The starting design was a nanobody that sat against helices and adjoining loops of a transcriptional regulator from Streptosporangiaceae, using all three CDRs. Structures and outcomes were computed rather than measured, with each effect reflecting how a prediction rated the interface.

Target sequence: MAPTIRLRDGVPERLKKLFDCSTDMALAETIGIDQSQWSRVARGVSAPGPAFQAQLLLAVEGKDLDFYTLFEVVKGETERRSA

Starting nanobody: DVQLVESGGGLVQAGGSLRVSCAASGRTSRVRTMGWFRQAPGKEREFVAAINLFNGRTYYADSVKGRFTISRDSAKNTVYLQMNSLKPEDTAVYYCAASHSARAAYVPSESQYKYWGQGTQVTVSS

This is the structural model for those sequences.
């Protein structure tokens, strides 16, 4: 199976604290990502595409968060991340 | 539930400078981006500048780069637009705008902004 990118476990909760958001809906709005897309990626149902990755990195620019803080490489789809 | 009030507009001669301000009030804790748009008579409203209130990064329309500077006073929820080397073509109503999204700063579109001020007139005479 081909390698893929996943959002790391716990990232949605870390970002809600960073942006002082109480809900995933408010967080998605803050970042500027569609709420349905955010939910699917956070639950591990969909991989984060290039636009998702760029939008999230731009939203956290200037903080101590980078690609590997937010995402991980998975060498095959042997596990699904739960939201 | 966010109110924006512009001030500082006026008449200035070409080559001069002017500073406009925008004060945000109300439920401002979730405002992530503030920006400036302008509309000259008979033209569509156009993006001028934006600032990401979270990290301070700024963005400018090509037509104002090097002449205009957007800045903020985060303690008072106020943003400023310092306009230098003004040209008659800069004559317009300048509108302050605010968004709950960080994306608004780098996507120069009116659709990204939920809250708008009433505008302040800037007139540059030759």
């Amino acid at each position: 199976m081909a390698p893929t990118i996943r959002l790391r476990d716990g990232v949605p909760e870390r970002l809600k604290k960073l942006f002082d958001c109480s809900t995933d809906m408010a967080l998605a709005e803050t970042i500027g990502i569609d709420q349905s897309q955010w939910s699917r990626v956070a639950r591990g149902v969909s991989a984060p595409g290039p636009a998702f990755q760029a939008q999230l990195l731009l939203a956290v620019e200037g903080k101590d968060l980078d690609f590997y803080t937010l995402f991980e490489v998975v060498k095959g789809e042997t596990e699904r991340r739960s939201a | 539930d966010v109110q924006l009030v512009e001030s500082g507009g006026g008449l200035v001669q070409a080559g001069g400078s002017l500073r406009v301000s925008c004060a945000a009030s109300g439920r401002t804790s979730r405002v992530r981006t503030m920006g400036w748009f302008r509309q000259a008579p008979g033209k569509e409203r156009e993006f001028v500048a934006a600032i990401n209130l979270f990290n301070g990064r700024t963005y400018y329309a090509d037509s104002v780069k090097g002449r205009f500077t957007i800045s903020r006073d985060s303690a008072k929820n106020t943003v400023y637009l310092q306009m230098n080397s003004l040209k008659p073509e800069d004559t317009a109503v300048y509108y302050c705008a605010a968004s709950h999204s960080a994306r608004a700063a780098y996507v120069p579109s009116e659709s990204q902004y939920k809250y708008w001020g009433q505008g302040t007139q800037v007139t540059v005479s030759s």

Numbering runs sequentially along each chain, not by an antibody scheme. In CDR1, Arg30 hydrogen-bonded to the backbone of target Asp20, and Arg32 to target Thr30 and the Phe19 backbone. In CDR2, Phe54 lay against target Leu18, Phe19 and Lys63, while Asn55 and Arg57 held target Glu61. CDR3 residues His100 to Arg103 ran along target Glu29, Thr30 and Gly32, with Ala102 also meeting target Ala59. Binder Tyr106 rested on target Leu58.

The first design put threonine in place of Val107 and ranked worse than the start, which remained the running best. Neither side chain at this CDR3 position held a steady contact with the target. Binder Arg103 gained a hydrogen bond to the backbone of target Gly32, so the contacts did not explain the loss.

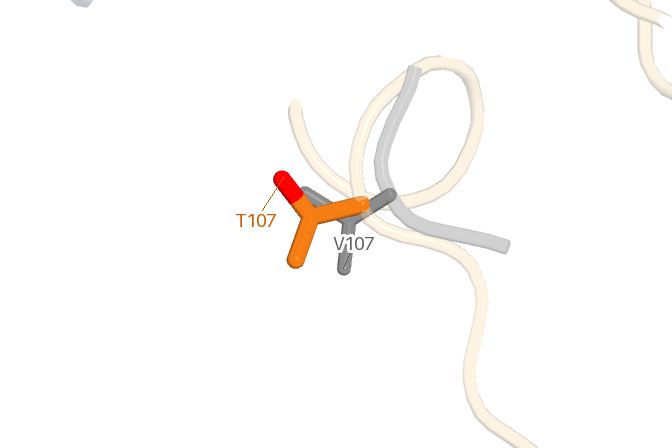
Threonine (new, orange) in place of Val107 (old, gray), with no target residue (blue in other close-ups) near enough to draw. Only one of the repeated predictions is pictured each time, with dashes for its possible hydrogen bonds; only those that persist from model to model count as bonds in the text.

Lysine in place of Gln112, also in CDR3, gave a large predicted loss. The glutamine had no lasting target contact, yet the variant could not be placed reliably on the target, for reasons the contacts did not reveal.

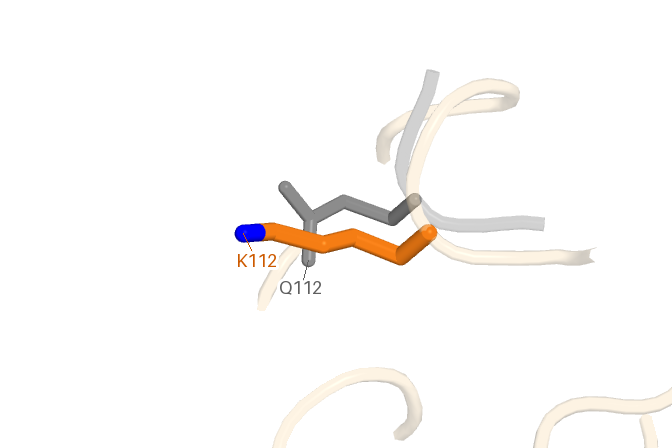
Lysine in place of Gln112, with no target residue close enough to show.

The next design combined tyrosine in place of Phe54, tyrosine in place of Ala102 and tryptophan in place of Tyr106, and it ranked far worse. All three original residues had rested against the target, and their larger replacements left the binding mode uncertain. Crowding was a plausible cause, though this design alone could not apportion the blame.

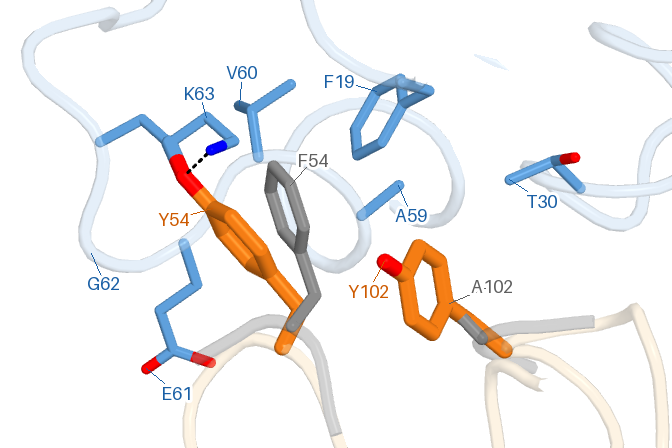
Tyrosines in place of Phe54 and Ala102, near target Phe19, Thr30, Ala59 and Lys63.

With methionine in place of Arg103, the nanobody was predicted to bind far worse. The arginine had lain against target Gly32, in a loop just past a helix, whereas the variant had no dependable placement. That modest contact did not account for so large an effect.

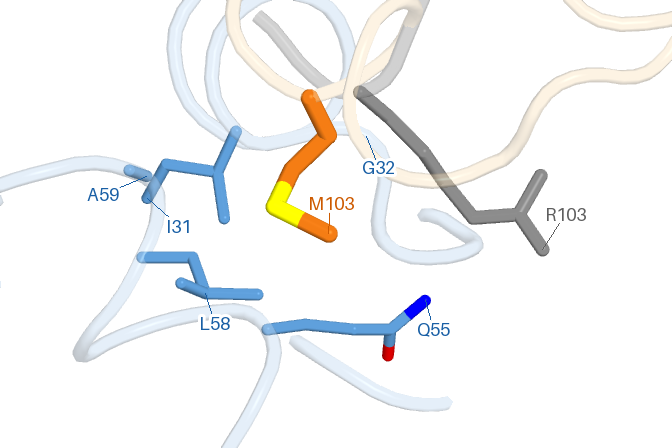
Methionine in place of Arg103, beside target Ile31, Gly32, Gln55, Leu58 and Ala59.

Tyrosine in place of Phe54, this time alone, ranked far worse. The phenylalanine had touched target Leu18, Phe19 and Lys63, and one added hydroxyl was enough to leave the complex in doubt. A longer ring with a polar tip may have fitted poorly there.

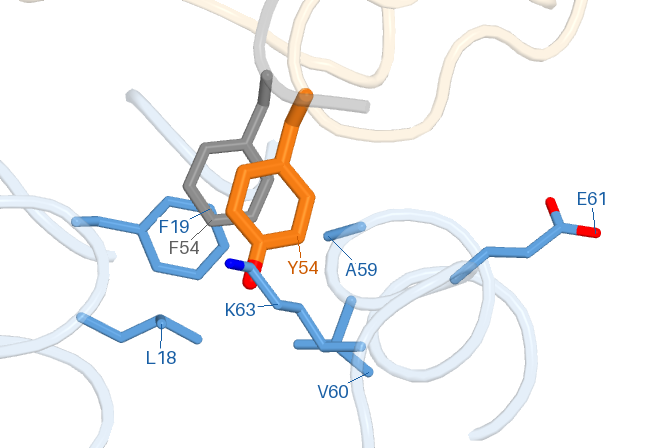
Tyrosine in place of Phe54, among target Leu18, Phe19, Val60 and Lys63.

Lysine in place of Arg30, leucine in place of Asn55 and asparagine in place of His100 together brought a large predicted loss. The original residues had contacted target Asp20, Glu61 and Glu29, respectively, and no trustworthy arrangement emerged without them. Leucine cannot hydrogen-bond through its side chain as asparagine can, which may have mattered at Glu61, but that substitution was not isolated.

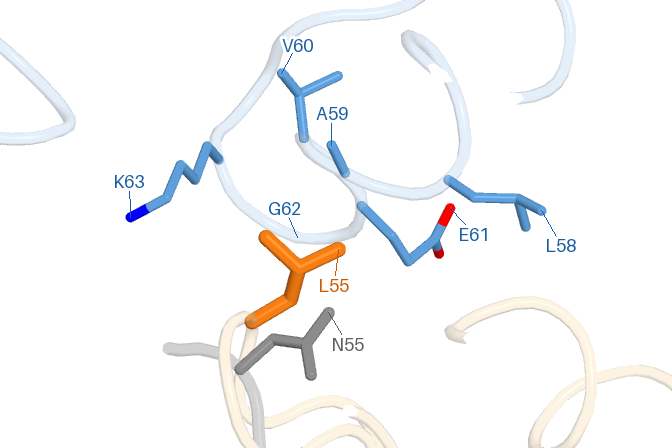
Leucine in place of Asn55, alongside target Leu58 through Lys63.

A design with isoleucine in place of Ala102, alanine in place of Arg103 and glutamate in place of Ser109 ranked better and replaced the start as the running best. Ile102 kept the backbone-to-backbone hydrogen bond with target Thr30 and the contact with Ala59, and now also nestled against Phe19 and Thr30. Ala103 only grazed target Thr30, Ile31 and Gly32, Glu109 had no steady partner, and binder Asn55 lost its packing against target Glu61. Fuller hydrophobic packing at position 102 was a reasonable explanation, although the gain belonged to the three substitutions together.

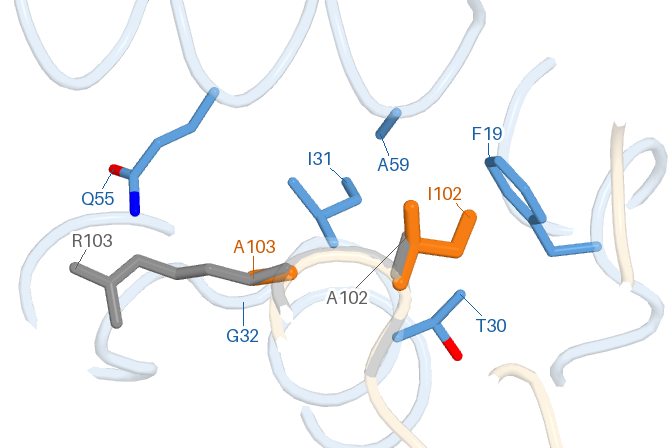
Isoleucine in place of Ala102 and alanine in place of Arg103, near target Phe19, Thr30, Gly32 and Ala59.

Leucine in place of Arg57 left the ranking about level and was not kept. It preserved the packing against target Glu61 but gave up the salt bridge, suggesting that this charge pair added little net benefit.

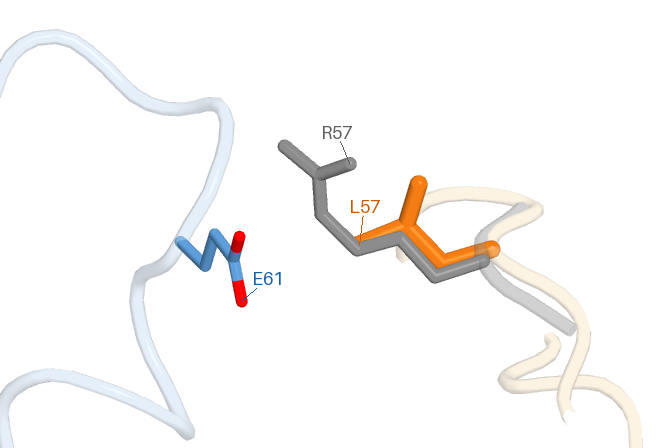
Leucine in place of Arg57, next to target Glu61.

Serine in place of Phe54 produced a predicted gain and was carried forward. Where the ring had pressed against target Leu18, Phe19 and Lys63, serine just brushed the last two. Reduced contact did not itself explain the gain, but taken with the tyrosine result it suggested a cramped spot where a small residue let CDR2 settle more easily.

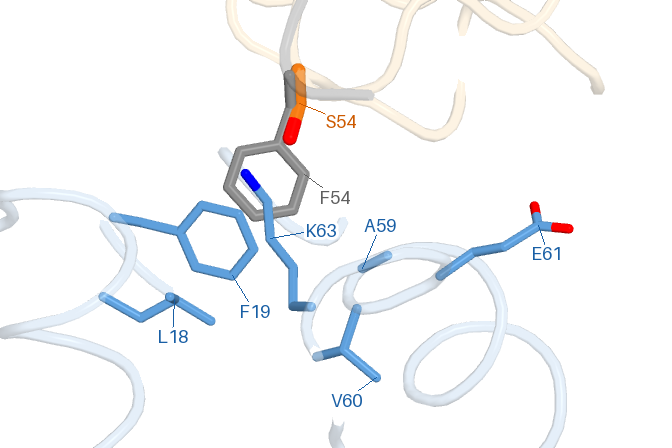
Serine in place of Phe54, among target Leu18, Phe19, Val60 and Lys63.

Glutamate in place of Arg32 ranked far worse than the new running best. The arginine had hydrogen-bonded to the backbone of target Phe19 and to Thr30, and had also leaned on Thr30. The variant found no convincing position, probably because a shorter, negatively charged side chain could not donate those bonds.

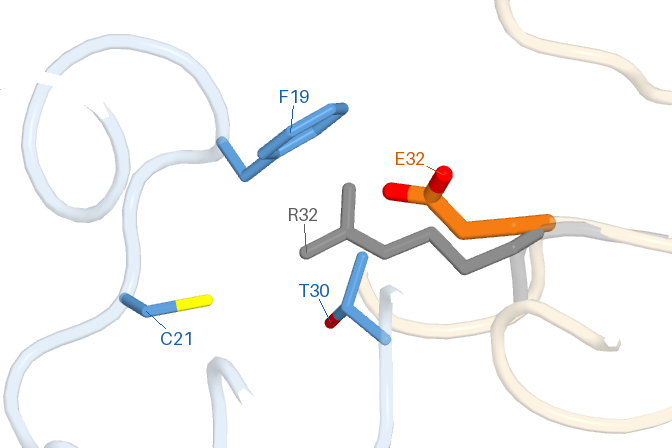
Glutamate in place of Arg32, laid onto the earlier design's pose beside target Phe19, Cys21 and Thr30.

Putting lysine in place of Ser101 caused a large predicted loss. Serine had hydrogen-bonded to the backbone of target Glu29, whereas the lysine design could not be positioned with confidence. Although the nearby glutamate offered an opposite charge, this close approach to the helix may have left no room for a long side chain.

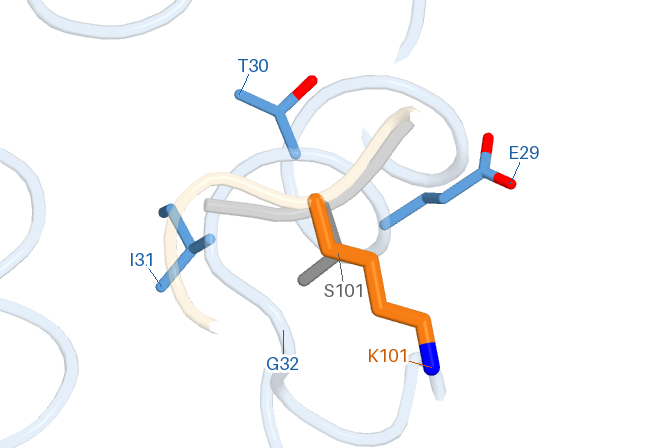
Lysine in place of Ser101, along target Glu29 through Gly32.

The design with tyrosine in place of Ile102 was predicted to bind far worse. Isoleucine had fitted among target Phe19, Thr30 and Ala59, and with tyrosine the placement became unreliable. The ring was probably too large for that space, consistent with the earlier combination containing it.

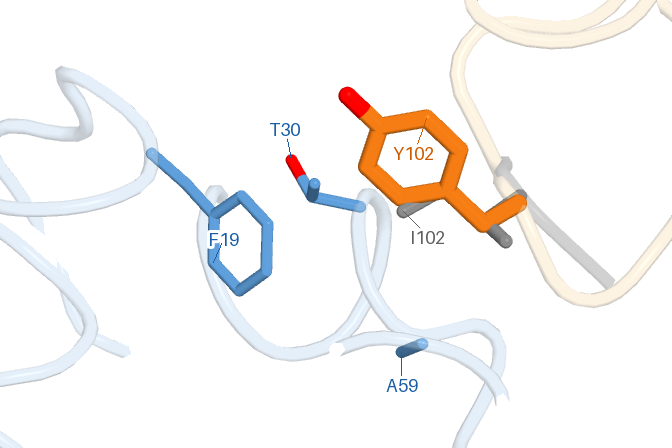
Tyrosine in place of Ile102, with target Phe19, Thr30 and Ala59.

Alanine in place of Arg30 ranked worse. In the running best, this arginine only skimmed target Ala26, and alanine made no lasting contact. So light a touch hardly explained the loss, though longer-range attraction to target Glu29 may have contributed.

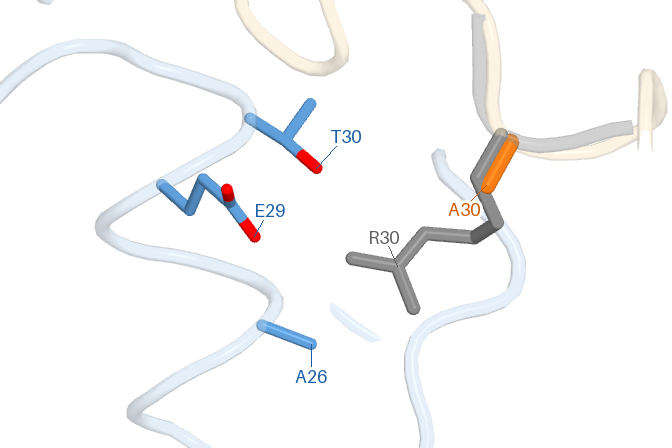
Alanine in place of Arg30, near target Ala26, Glu29 and Thr30.

Valine in place of Ile102 gave a predicted loss. It retained the backbone hydrogen bond to target Thr30 and the packing against Thr30 and Ala59, but lost the contact with Phe19. Elsewhere, binder Arg57 picked up packing against target Glu61, and binder Ser101 a hydrogen bond to the Thr30 backbone. These did not compensate, suggesting that isoleucine's extra carbon mattered by reaching Phe19.

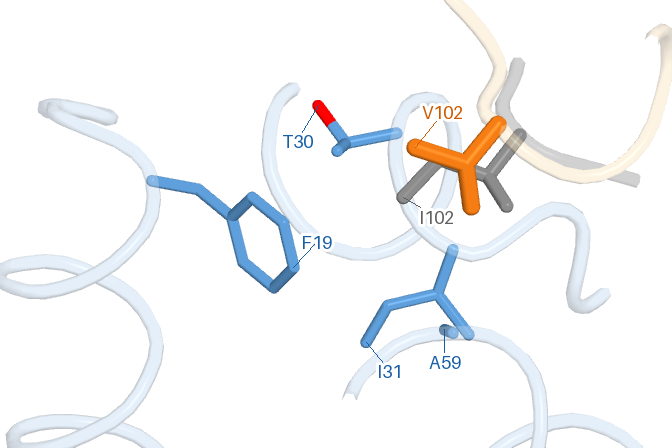
Valine in place of Ile102, with target Phe19, Thr30, Ile31 and Ala59.

With asparagine in place of Arg32, the design ranked far worse. The hydrogen bonds to target Phe19 and Thr30 disappeared, leaving only a faint touch on Thr30. Since asparagine can also donate hydrogen bonds, the position seemed to need arginine's reach, and perhaps its charge.

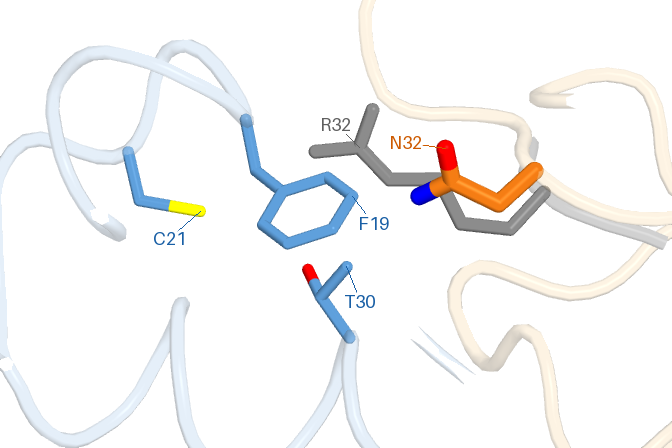
Asparagine in place of Arg32, beside target Phe19, Cys21 and Thr30.

Threonine in place of Val107, now tried on the altered nanobody, ranked better and became the running best. Again, neither residue contacted the target steadily, so the contacts offered no explanation. The same substitution had been a loss in the starting design, and the intervening changes may have altered how it affected the shape of CDR3.

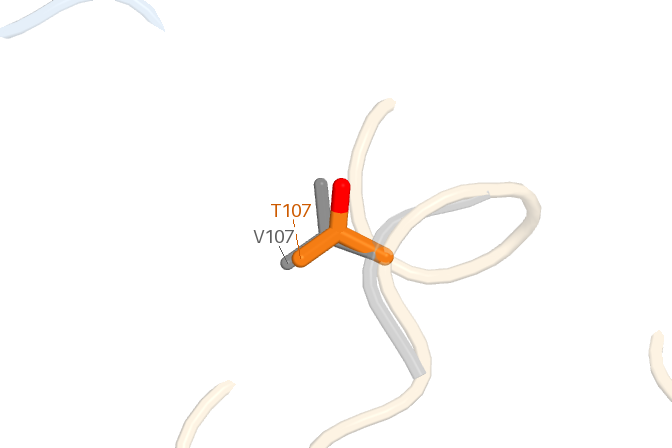
Threonine in place of Val107, with no target residue near enough to draw.

Arginine in place of His100 left predicted binding essentially unchanged and was not adopted. It lay against target Glu29, as histidine had, and added a salt bridge. The cost of ordering a flexible side chain and stripping water from the charges may have offset the attraction.

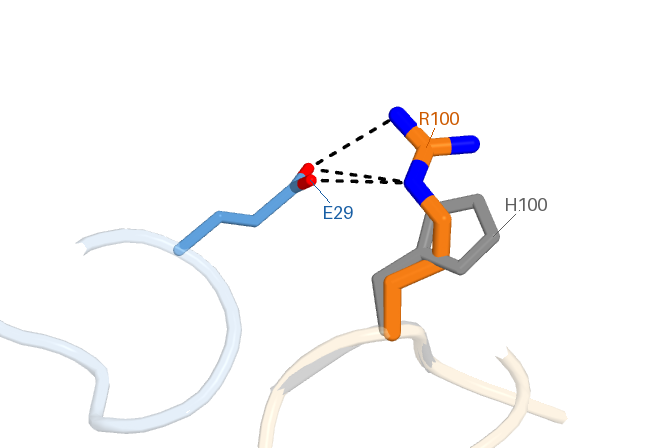
Arginine in place of His100, next to target Glu29.

The best design overall carried serine in place of Phe54, isoleucine in place of Ala102, alanine in place of Arg103, threonine in place of Val107 and glutamate in place of Ser109. It ranked far better than the start, and its interface was confidently predicted.

Final nanobody: DVQLVESGGGLVQAGGSLRVSCAASGRTSRVRTMGWFRQAPGKEREFVAAINLSNGRTYYADSVKGRFTISRDSAKNTVYLQMNSLKPEDTAVYYCAASHSIAAAYTPEESQYKYWGQGTQVTVSS

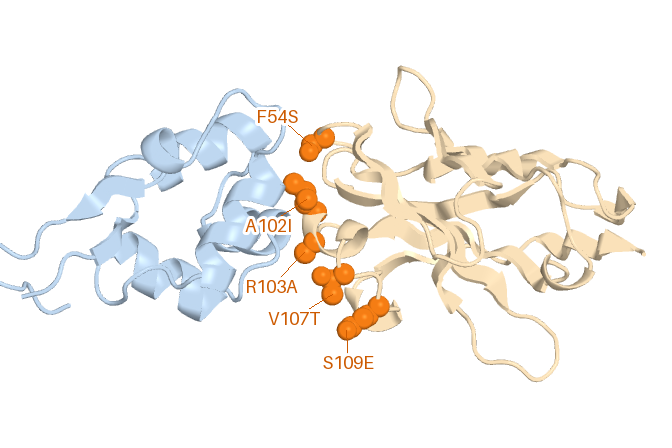
The whole final complex, with the target pale blue, the binder pale orange and side chains that differ from the start as orange spheres.

The predictions favored a binder built around target Phe19, Thr30 and Ala59. Binder position 102 did best with isoleucine, which reached all three while its backbone bonded to Thr30, and position 32 with arginine, a long hydrogen-bond donor. Small polar serines suited position 101, at the backbone of target Glu29, and position 54, which ended with a backbone hydrogen bond to target Lys63. Around these, binder Asn55 and Arg57 met target Glu61, His100 met Glu29, and Tyr106 met Leu58.

The predictions disfavored tyrosine at binder positions 54 and 102, valine at 102, lysine at 101, and glutamate or asparagine at 32, while salt bridges to target Glu29 or Glu61 made little difference. Sparse contact did not make a position free to change: alanine at 30, methionine at 103 and lysine at 112 all brought predicted losses, and threonine at 107 was favored only once the other retained substitutions were present.